# A nanobody against the helical surface of MftB

## The covered surface

On the mycofactocin system protein MftB from Devosia, the nanobody covered a surface formed mainly by two helical stretches, together with adjoining loop residues and an arginine from a strand. Aliphatic and aromatic side chains made up much of this surface, with acidic and basic groups among them. Every structure and effect described here was computed, and none was measured.

Target sequence: MTEIAPDTKFSSVDGIEVNRVPDGAMVYQNERERVHFLNPTALIVFELCGLNKTAGEIEAFIADAFGLDVAPTEAVKDCLASLLDEGLVVCAPSSAAP

Starting nanobody: DVQLQASGGGSVQAGGSLRLSCVASQNVLSKGLSGWYRQVPGSQRERVALIVVSVLIYAGSVEGRFTISRDNAKNSIYLQMNNLKPEDSAVYYCRALSDGDYWGQGTQVTVSS

Predicted starting complex, target first:
Amino acid sequence: MTEIAPDTKFSSVDGIEVNRVPDGAMVYQNERERVHFLNPTALIVFELCGLNKTAGEIEAFIADAFGLDVAPTEAVKDCLASLLDEGLVVCAPSSAAP
Amino acid sequence: DVQLQASGGGSVQAGGSLRLSCVASQNVLSKGLSGWYRQVPGSQRERVALIVVSVLIYAGSVEGRFTISRDNAKNSIYLQMNNLKPEDSAVYYCRALSDGDYWGQGTQVTVSS
Repeated sequence: MTEIAPDTKFSSVDGIEVNRVPDGAMVYQNERERVHFLNPTALIVFELCGLNKTAGEIEAFIADAFGLDVAPTEAVKDCLASLLDEGLVVCAPSSAAP
Repeated sequence: DVQLQASGGGSVQAGGSLRLSCVASQNVLSKGLSGWYRQVPGSQRERVALIVVSVLIYAGSVEGRFTISRDNAKNSIYLQMNNLKPEDSAVYYCRALSDGDYWGQGTQVTVSS
């Protein structure tokens, strides 16, 4: 399993349709014919990946967005791992050694 | 040098409406988190309505009554406040968090019963 380092950058995968609903988004993967529901937190994580943010930056944004004193590192890492596993995002190498 | 200018506050009767505006001197409102916070003297500043990339987040106390929007062409965000209550009285601050953390000077909203 790939460990998610704080400086790991992410990108969103092409071919994903995002349809907003009141409590988040329904995300459709055209090639896999699969539908995912992303709650508001997961949707924010996914969209920040689309802006090529690092795991550490995403944690800071989540903490600020929800007014948390401590960044929810474990929850964000679990969310990123799920997005990676489902093929919705990929790691973009920014700090990996060759 | 980034500046945020908040305006549109004032005094209204309960049940009334106000529209707040925040103009940025540079394009900083669309690159992360932006939105509105409010503060009553003696309390911590609290989140009211935020836009995080494209996701809208509202405090439970204002959901259904307040609407945040963004106009990227004008480097502006807005807060439409309907059905105002006395407990909404506060100084309202706009914020942009991107590569930096920027705050407006605040605009007073006062709601009379």

Residues are numbered sequentially along each chain, without an antibody numbering scheme. In the starting model, the binder's CDR2 loop lay along target residues L43, I44, E47, L48 and L51 and also reached R20, A65 and F66. CDR1 and CDR3 met the other helical stretch around the target's F61 and D64, while the binder's framework residue R47 hydrogen-bonded to the backbone of target A65. Each mutant carried one edit to the running best and was compared with it.

## CDR2 and CDR1 along the helices

The first mutant, V52K in CDR2, was predicted to bind far more weakly than the starting design. The valine had rested against the target's I44, whereas the lysine mutant could not be placed reliably on the target. A long, charged side chain probably fitted badly where a compact hydrocarbon had met a nonpolar surface.

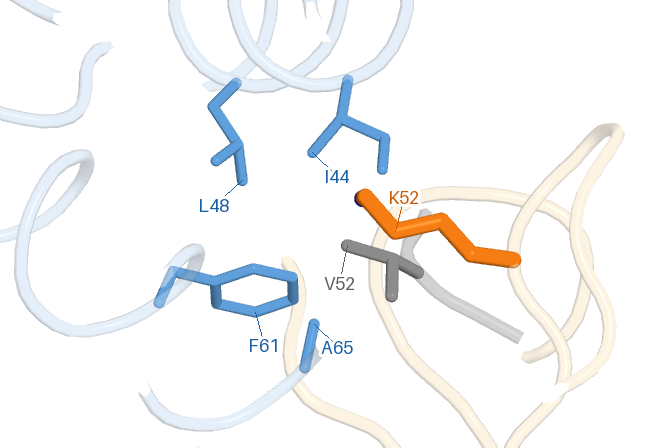
V52K near target residues I44, L48, F61 and A65, with the old side chain in gray, the new one in orange and the target's residues in blue. Each close-up shows one of several predicted models, with close polar atoms joined by dashes; only those that persist from model to model count as bonds in the text.

With K31Y, in CDR1, computed binding went down. The lysine had only grazed the target's K53, so there was little direct contact to lose. The tyrosine mutant had no trustworthy bound arrangement, and the contacts left the decline unexplained.

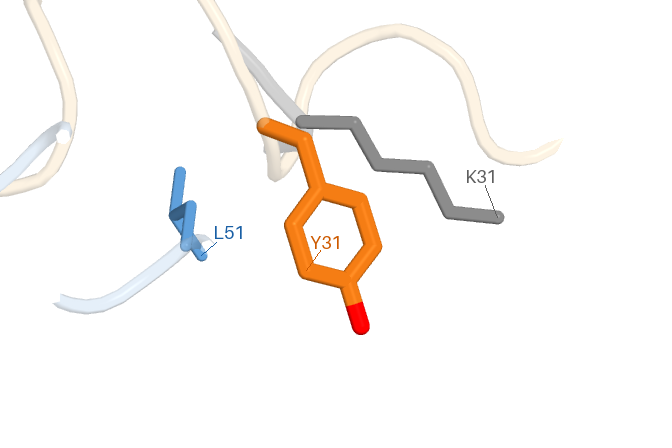
K31Y laid onto the earlier design's pose, beside target residue L51.

At the next position, G32Y also made a poorer predicted binder. The glycine had been just within reach of the target's F61, and with tyrosine the placement of the nanobody became uncertain. The ring may have crowded the interface, or the loop may have relied on the backbone freedom of glycine. The starting design remained the running best.

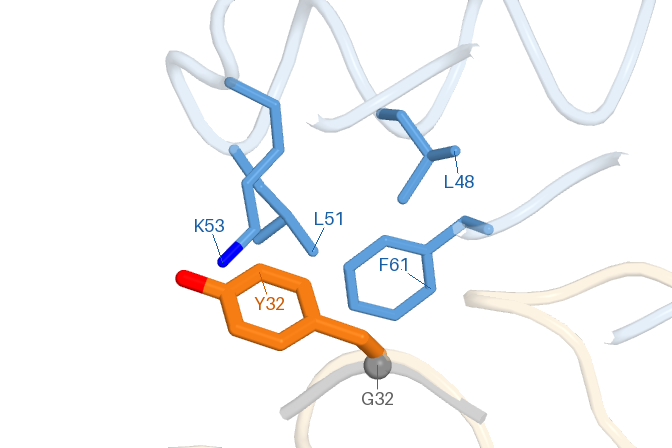
G32Y laid onto the earlier design's pose, with target residues L48, L51, K53 and F61.

## Around target K53, F61 and F66

The CDR3 edit S98A raised computed binding and was carried forward. Serine had brushed the target's F61, and alanine made similarly faint contact with F61 and K53. So small a difference did not account for the gain, although removing a hydroxyl beside an aromatic ring may have lowered the cost of excluding water.

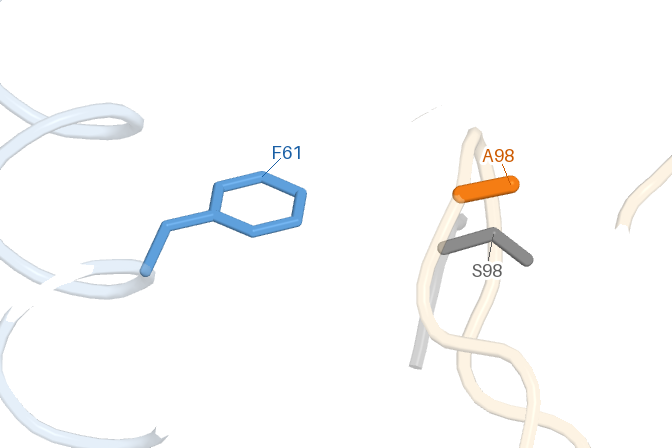
S98A beside target residue F61.

Made on this new running best, K31R left computed binding about the same. The CDR1 lysine had lightly touched the target's L51 and K53, and the arginine formed a hydrogen bond to K53 through its backbone. The edit preserved a long, positive side chain, and a backbone bond requires no particular side chain, which may be why arginine offered no advantage. Lysine was retained.

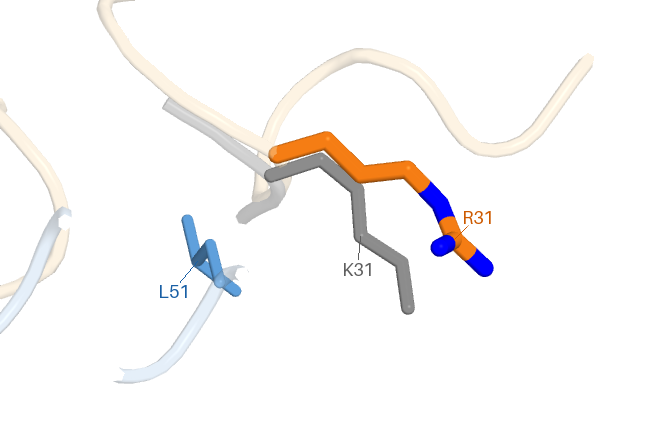
K31R beside target residue L51.

Computed binding fell sharply with I57Y in CDR2. In the running best, the isoleucine lay against the target's A65 and F66; the mutant gave no dependable model of the complex. Although an aromatic ring can pair well with phenylalanine, the longer, rigid tyrosine and its hydroxyl apparently could not stand in for a branched aliphatic group here.

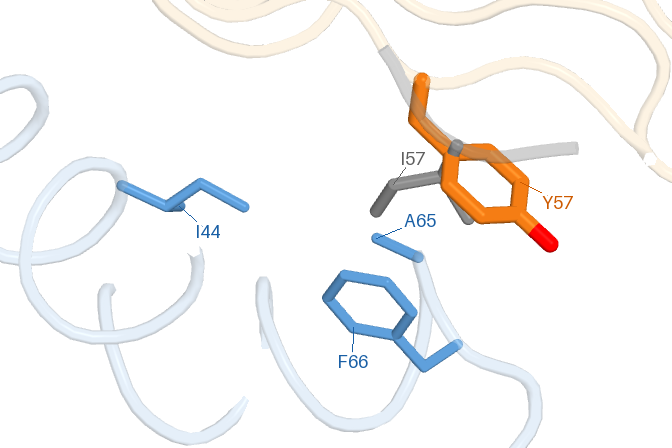
I57Y with target residues I44, A65 and F66.

## The charged groups of target D64, R20 and E47

The CDR3 mutant L97R was predicted to bind more tightly and became the running best. In the preceding design, leucine had leaned on the target's F61. Arginine kept that contact, lay against target D64 as well and formed a salt bridge with it. Its hydrocarbon stem seemed to do the work of the leucine, while its charged tip took advantage of the nearby carboxylate.

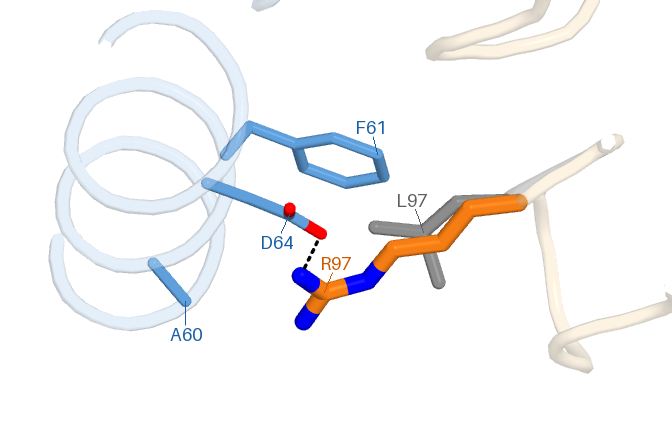
L97R with target residues A60, F61 and D64.

In CDR2, S54Y lowered computed binding. Serine had hydrogen-bonded to the target's R20 and E47 through both its side chain and its backbone. Tyrosine gave up these bonds and simply lay against R20, which was presumably a poor exchange for a polar network suited to charged partners.

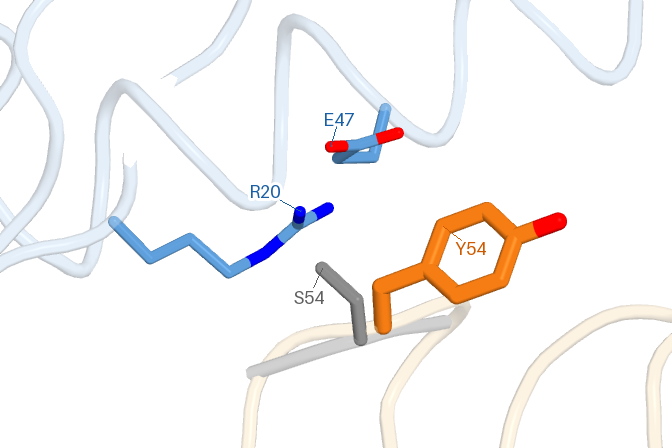
S54Y with target residues R20 and E47.

S54Q, at the same position, was likewise a poorer predicted binder. Glutamine preserved the backbone hydrogen bonds to the target's R20 and E47 but lost those of the serine hydroxyl. Together, the two mutants suggested that polarity alone was insufficient and that the bonding group had to sit close to the backbone. Serine stayed.

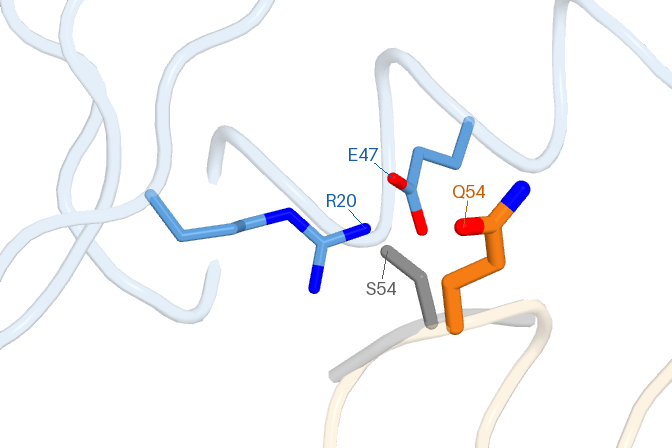
S54Q with target residues R20 and E47.

## The helix faces and their rim

The CDR1 edit L33N brought a large drop in computed binding. Leucine had fitted against the target's F61, D64 and A65. Asparagine still touched F61 and gained hydrogen bonds to the F61 backbone and to D64, but the close packing with D64 and A65 disappeared, as did the contact between binder R47 and target G67. Because new hydrogen bonds largely replace bonds to water, they probably could not repay the loss of nonpolar contact.

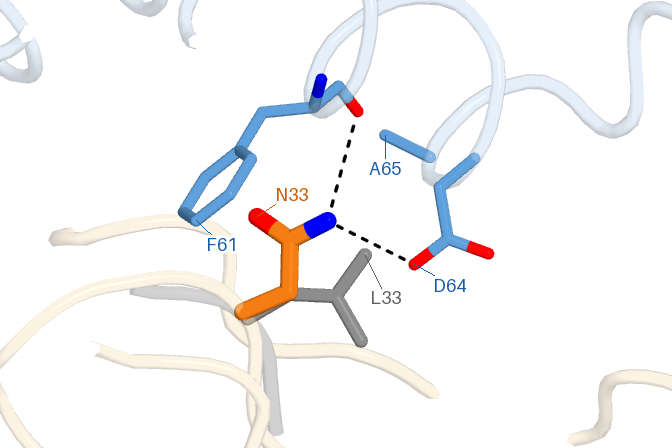
L33N with target residues F61, D64 and A65.

S30R, earlier in CDR1, made no appreciable difference to computed binding and was not adopted. Serine and arginine each made only glancing contact with the target's L51. The position appeared to lie at the rim, where a large charged group had room but found no partner.

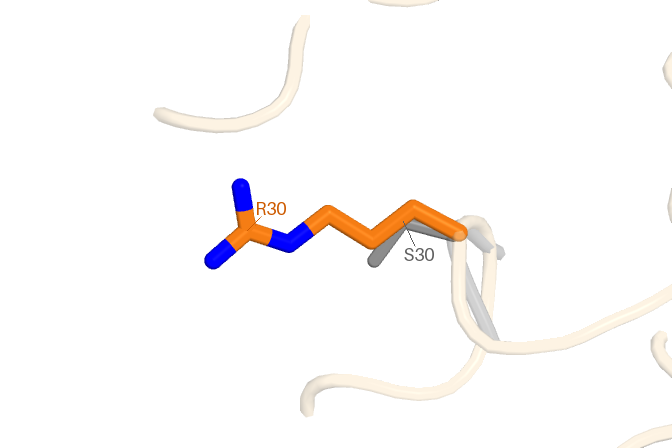
S30R, with no target residue close enough to be drawn.

Back in CDR2, V52P produced a much poorer predicted binder. The valine's contact with target I44 gave way to a complex too uncertain to interpret. Proline is nonpolar and close to valine in size, but it restricts the backbone and lacks an amide hydrogen, so the result suggested that shape or loop conformation mattered here as well as hydrophobicity.

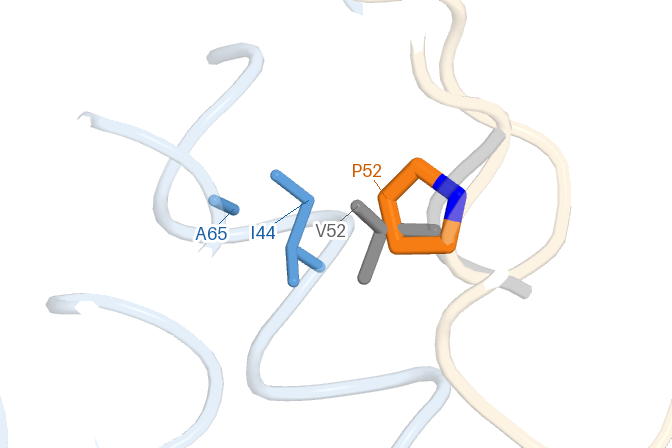
V52P with target residues I44 and A65.

The charge reversal R95D, in CDR3, sent computed binding far down. Arginine had formed a salt bridge with the target's D64, whereas aspartate held no consistent contact with the target. The lost bridge was the likely cause, perhaps compounded by repulsion between the acids. The binder's R97 was still present and evidently did not compensate.

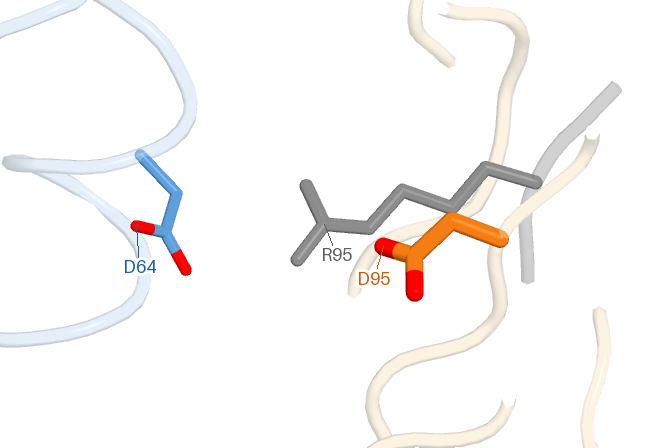
R95D beside target residue D64.

The CDR2 mutant V52F was predicted to bind much more weakly. Where valine had sat against the target's I44, phenylalanine left the nanobody without a credible placement, possibly because the ring was too large. With a charged, a cyclic and an aromatic replacement all faring badly, the simplest inference was a closely fitted site that suited the small, branched valine.

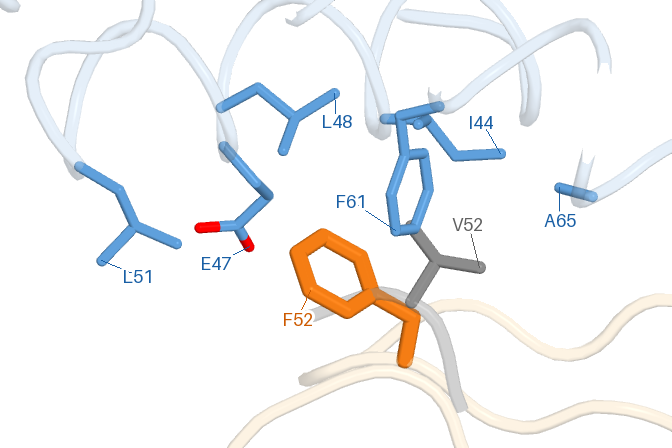
V52F among target residues I44, E47, L48, L51, F61 and A65.

Computed binding was essentially unchanged by S30G in CDR1, and serine was kept. Its marginal contact with the target's L51 vanished, and glycine made no lasting contact in its place. That neither enlarging nor removing this side chain mattered supported the view that it contributed little to the interface.

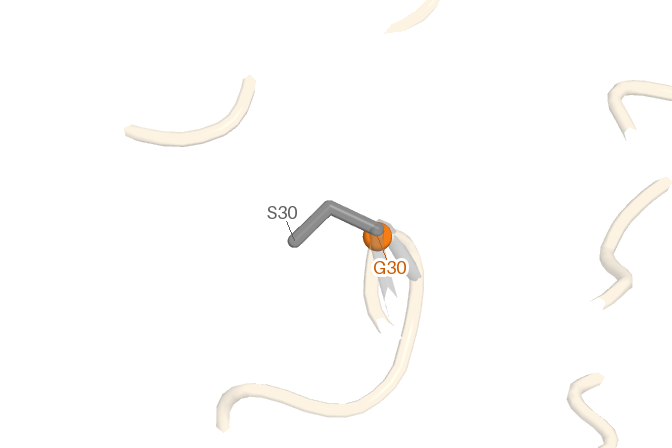
S30G, with no target residue near enough to appear.

G32F, in the same loop, reduced computed binding. Glycine had only skimmed the target's L51 and F61, while phenylalanine pressed against L51, K53 and F61. Elsewhere, binder V52 gained contact with target A65, but binder L33 lost its contact with D64 and binder I57 its contact with A65. The ring seemed to gain its packing by shifting the rest of the interface, in keeping with the decline predicted for tyrosine at this position.

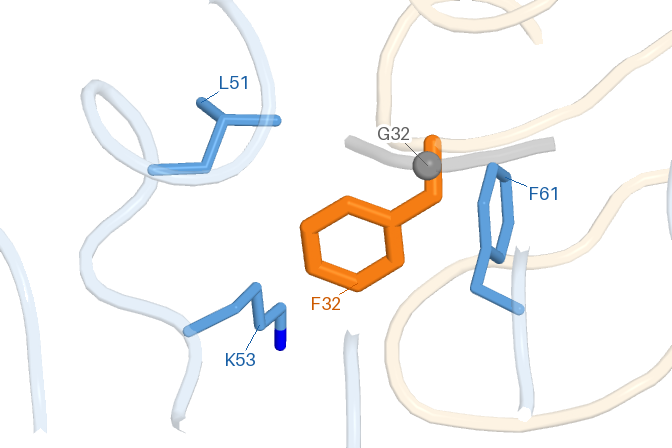
G32F with target residues L51, K53 and F61.

## CDR3 and CDR1 opposite target F61, D64 and K53

The conservative CDR3 edit R97K gave a better predicted binder, which became the running best with A98 still in place. Like arginine, lysine lay against the target's F61 and formed a salt bridge with D64, though it no longer packed closely against that aspartate. The contacts did not explain its advantage, but the slimmer side chain may have reached the same partners with less strain.

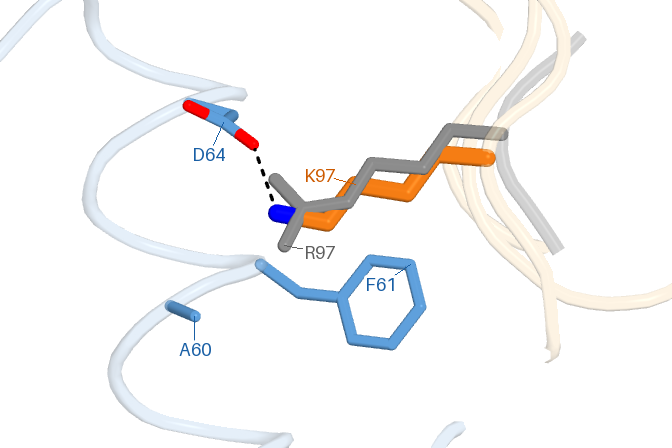
R97K with target residues A60, F61 and D64.

With L33F in CDR1, computed binding went down steeply. Phenylalanine touched the same target residues as leucine, namely F61, D64 and A65, but other parts of the interface changed. The binder lost the backbone hydrogen bond from K31 to target K53, the contact of R47 with target G67 and that of V53 with target L51, and its D101 came close to the like-charged target D64. The larger ring probably pushed the nanobody out of its preferred seating. Taken with L33N, this pointed to a need for both the size and the nonpolar character of leucine.

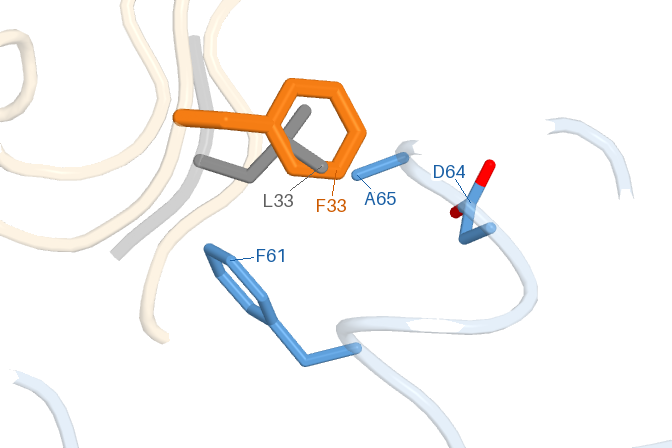
L33F with target residues F61, D64 and A65.

The CDR3 mutant D99R was predicted to bind about as tightly as the running best and was not carried forward. Aspartate had formed a salt bridge with the target's K53, and arginine found no stable partner. The bridge apparently contributed little, as is often the case for charge pairs exposed to water.

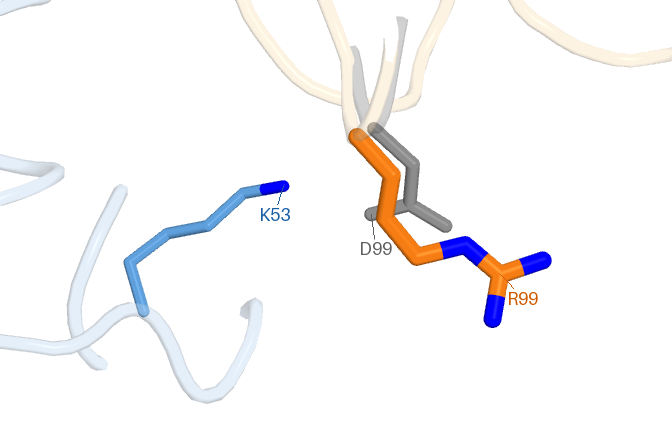
D99R beside target residue K53.

## The interface as a whole

The best design overall was the R97K mutant, which differed from the starting nanobody by S98A and L97K, the latter reached by way of arginine. It was predicted to bind far more tightly than the start, and its interface was modelled with moderate confidence.

Final nanobody: DVQLQASGGGSVQAGGSLRLSCVASQNVLSKGLSGWYRQVPGSQRERVALIVVSVLIYAGSVEGRFTISRDNAKNSIYLQMNNLKPEDSAVYYCRAKADGDYWGQGTQVTVSS

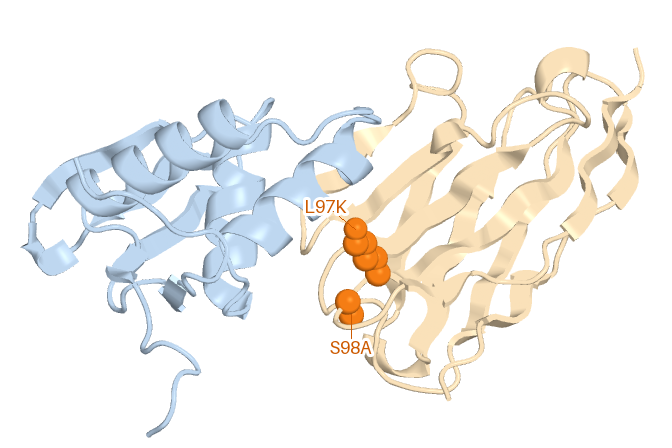
The final complex, with the target in pale blue, the binder in pale orange and the side chains that differ from the start as orange spheres.

The predictions favored closely fitted aliphatic side chains against the helices: binder L33 on target F61, D64 and A65, binder V52 on target I44, and binder I57 on target A65 and F66. Every replacement tried at these positions lowered computed binding greatly. The binder's R47, L50, V53 and V55 also lay in the interface but were never edited, so their preferences remained untested.

Beside this nonpolar core, the predictions favored positive charge facing target D64, supplied by binder R95 and by a long basic residue at position 97, where lysine did better than arginine and arginine better than leucine. They also favored the short hydroxyl side chain of binder S54 opposite target R20 and E47, alanine over serine at binder position 98, and glycine over aromatic rings at 32. Binder positions 30 and 99 tolerated the edits tried, and 31 accepted either lysine or arginine.

On the computed evidence, the things to avoid in the binder were aromatic bulk at 31, 32, 33, 52, 54 and 57, polar or charged replacements at 33 and 52, proline at 52, a longer side chain at 54, and an acid at 95. The modelled surface rewarded a snug nonpolar fit with basic residues around target D64, and it did not reward new contacts that came at the expense of that fit.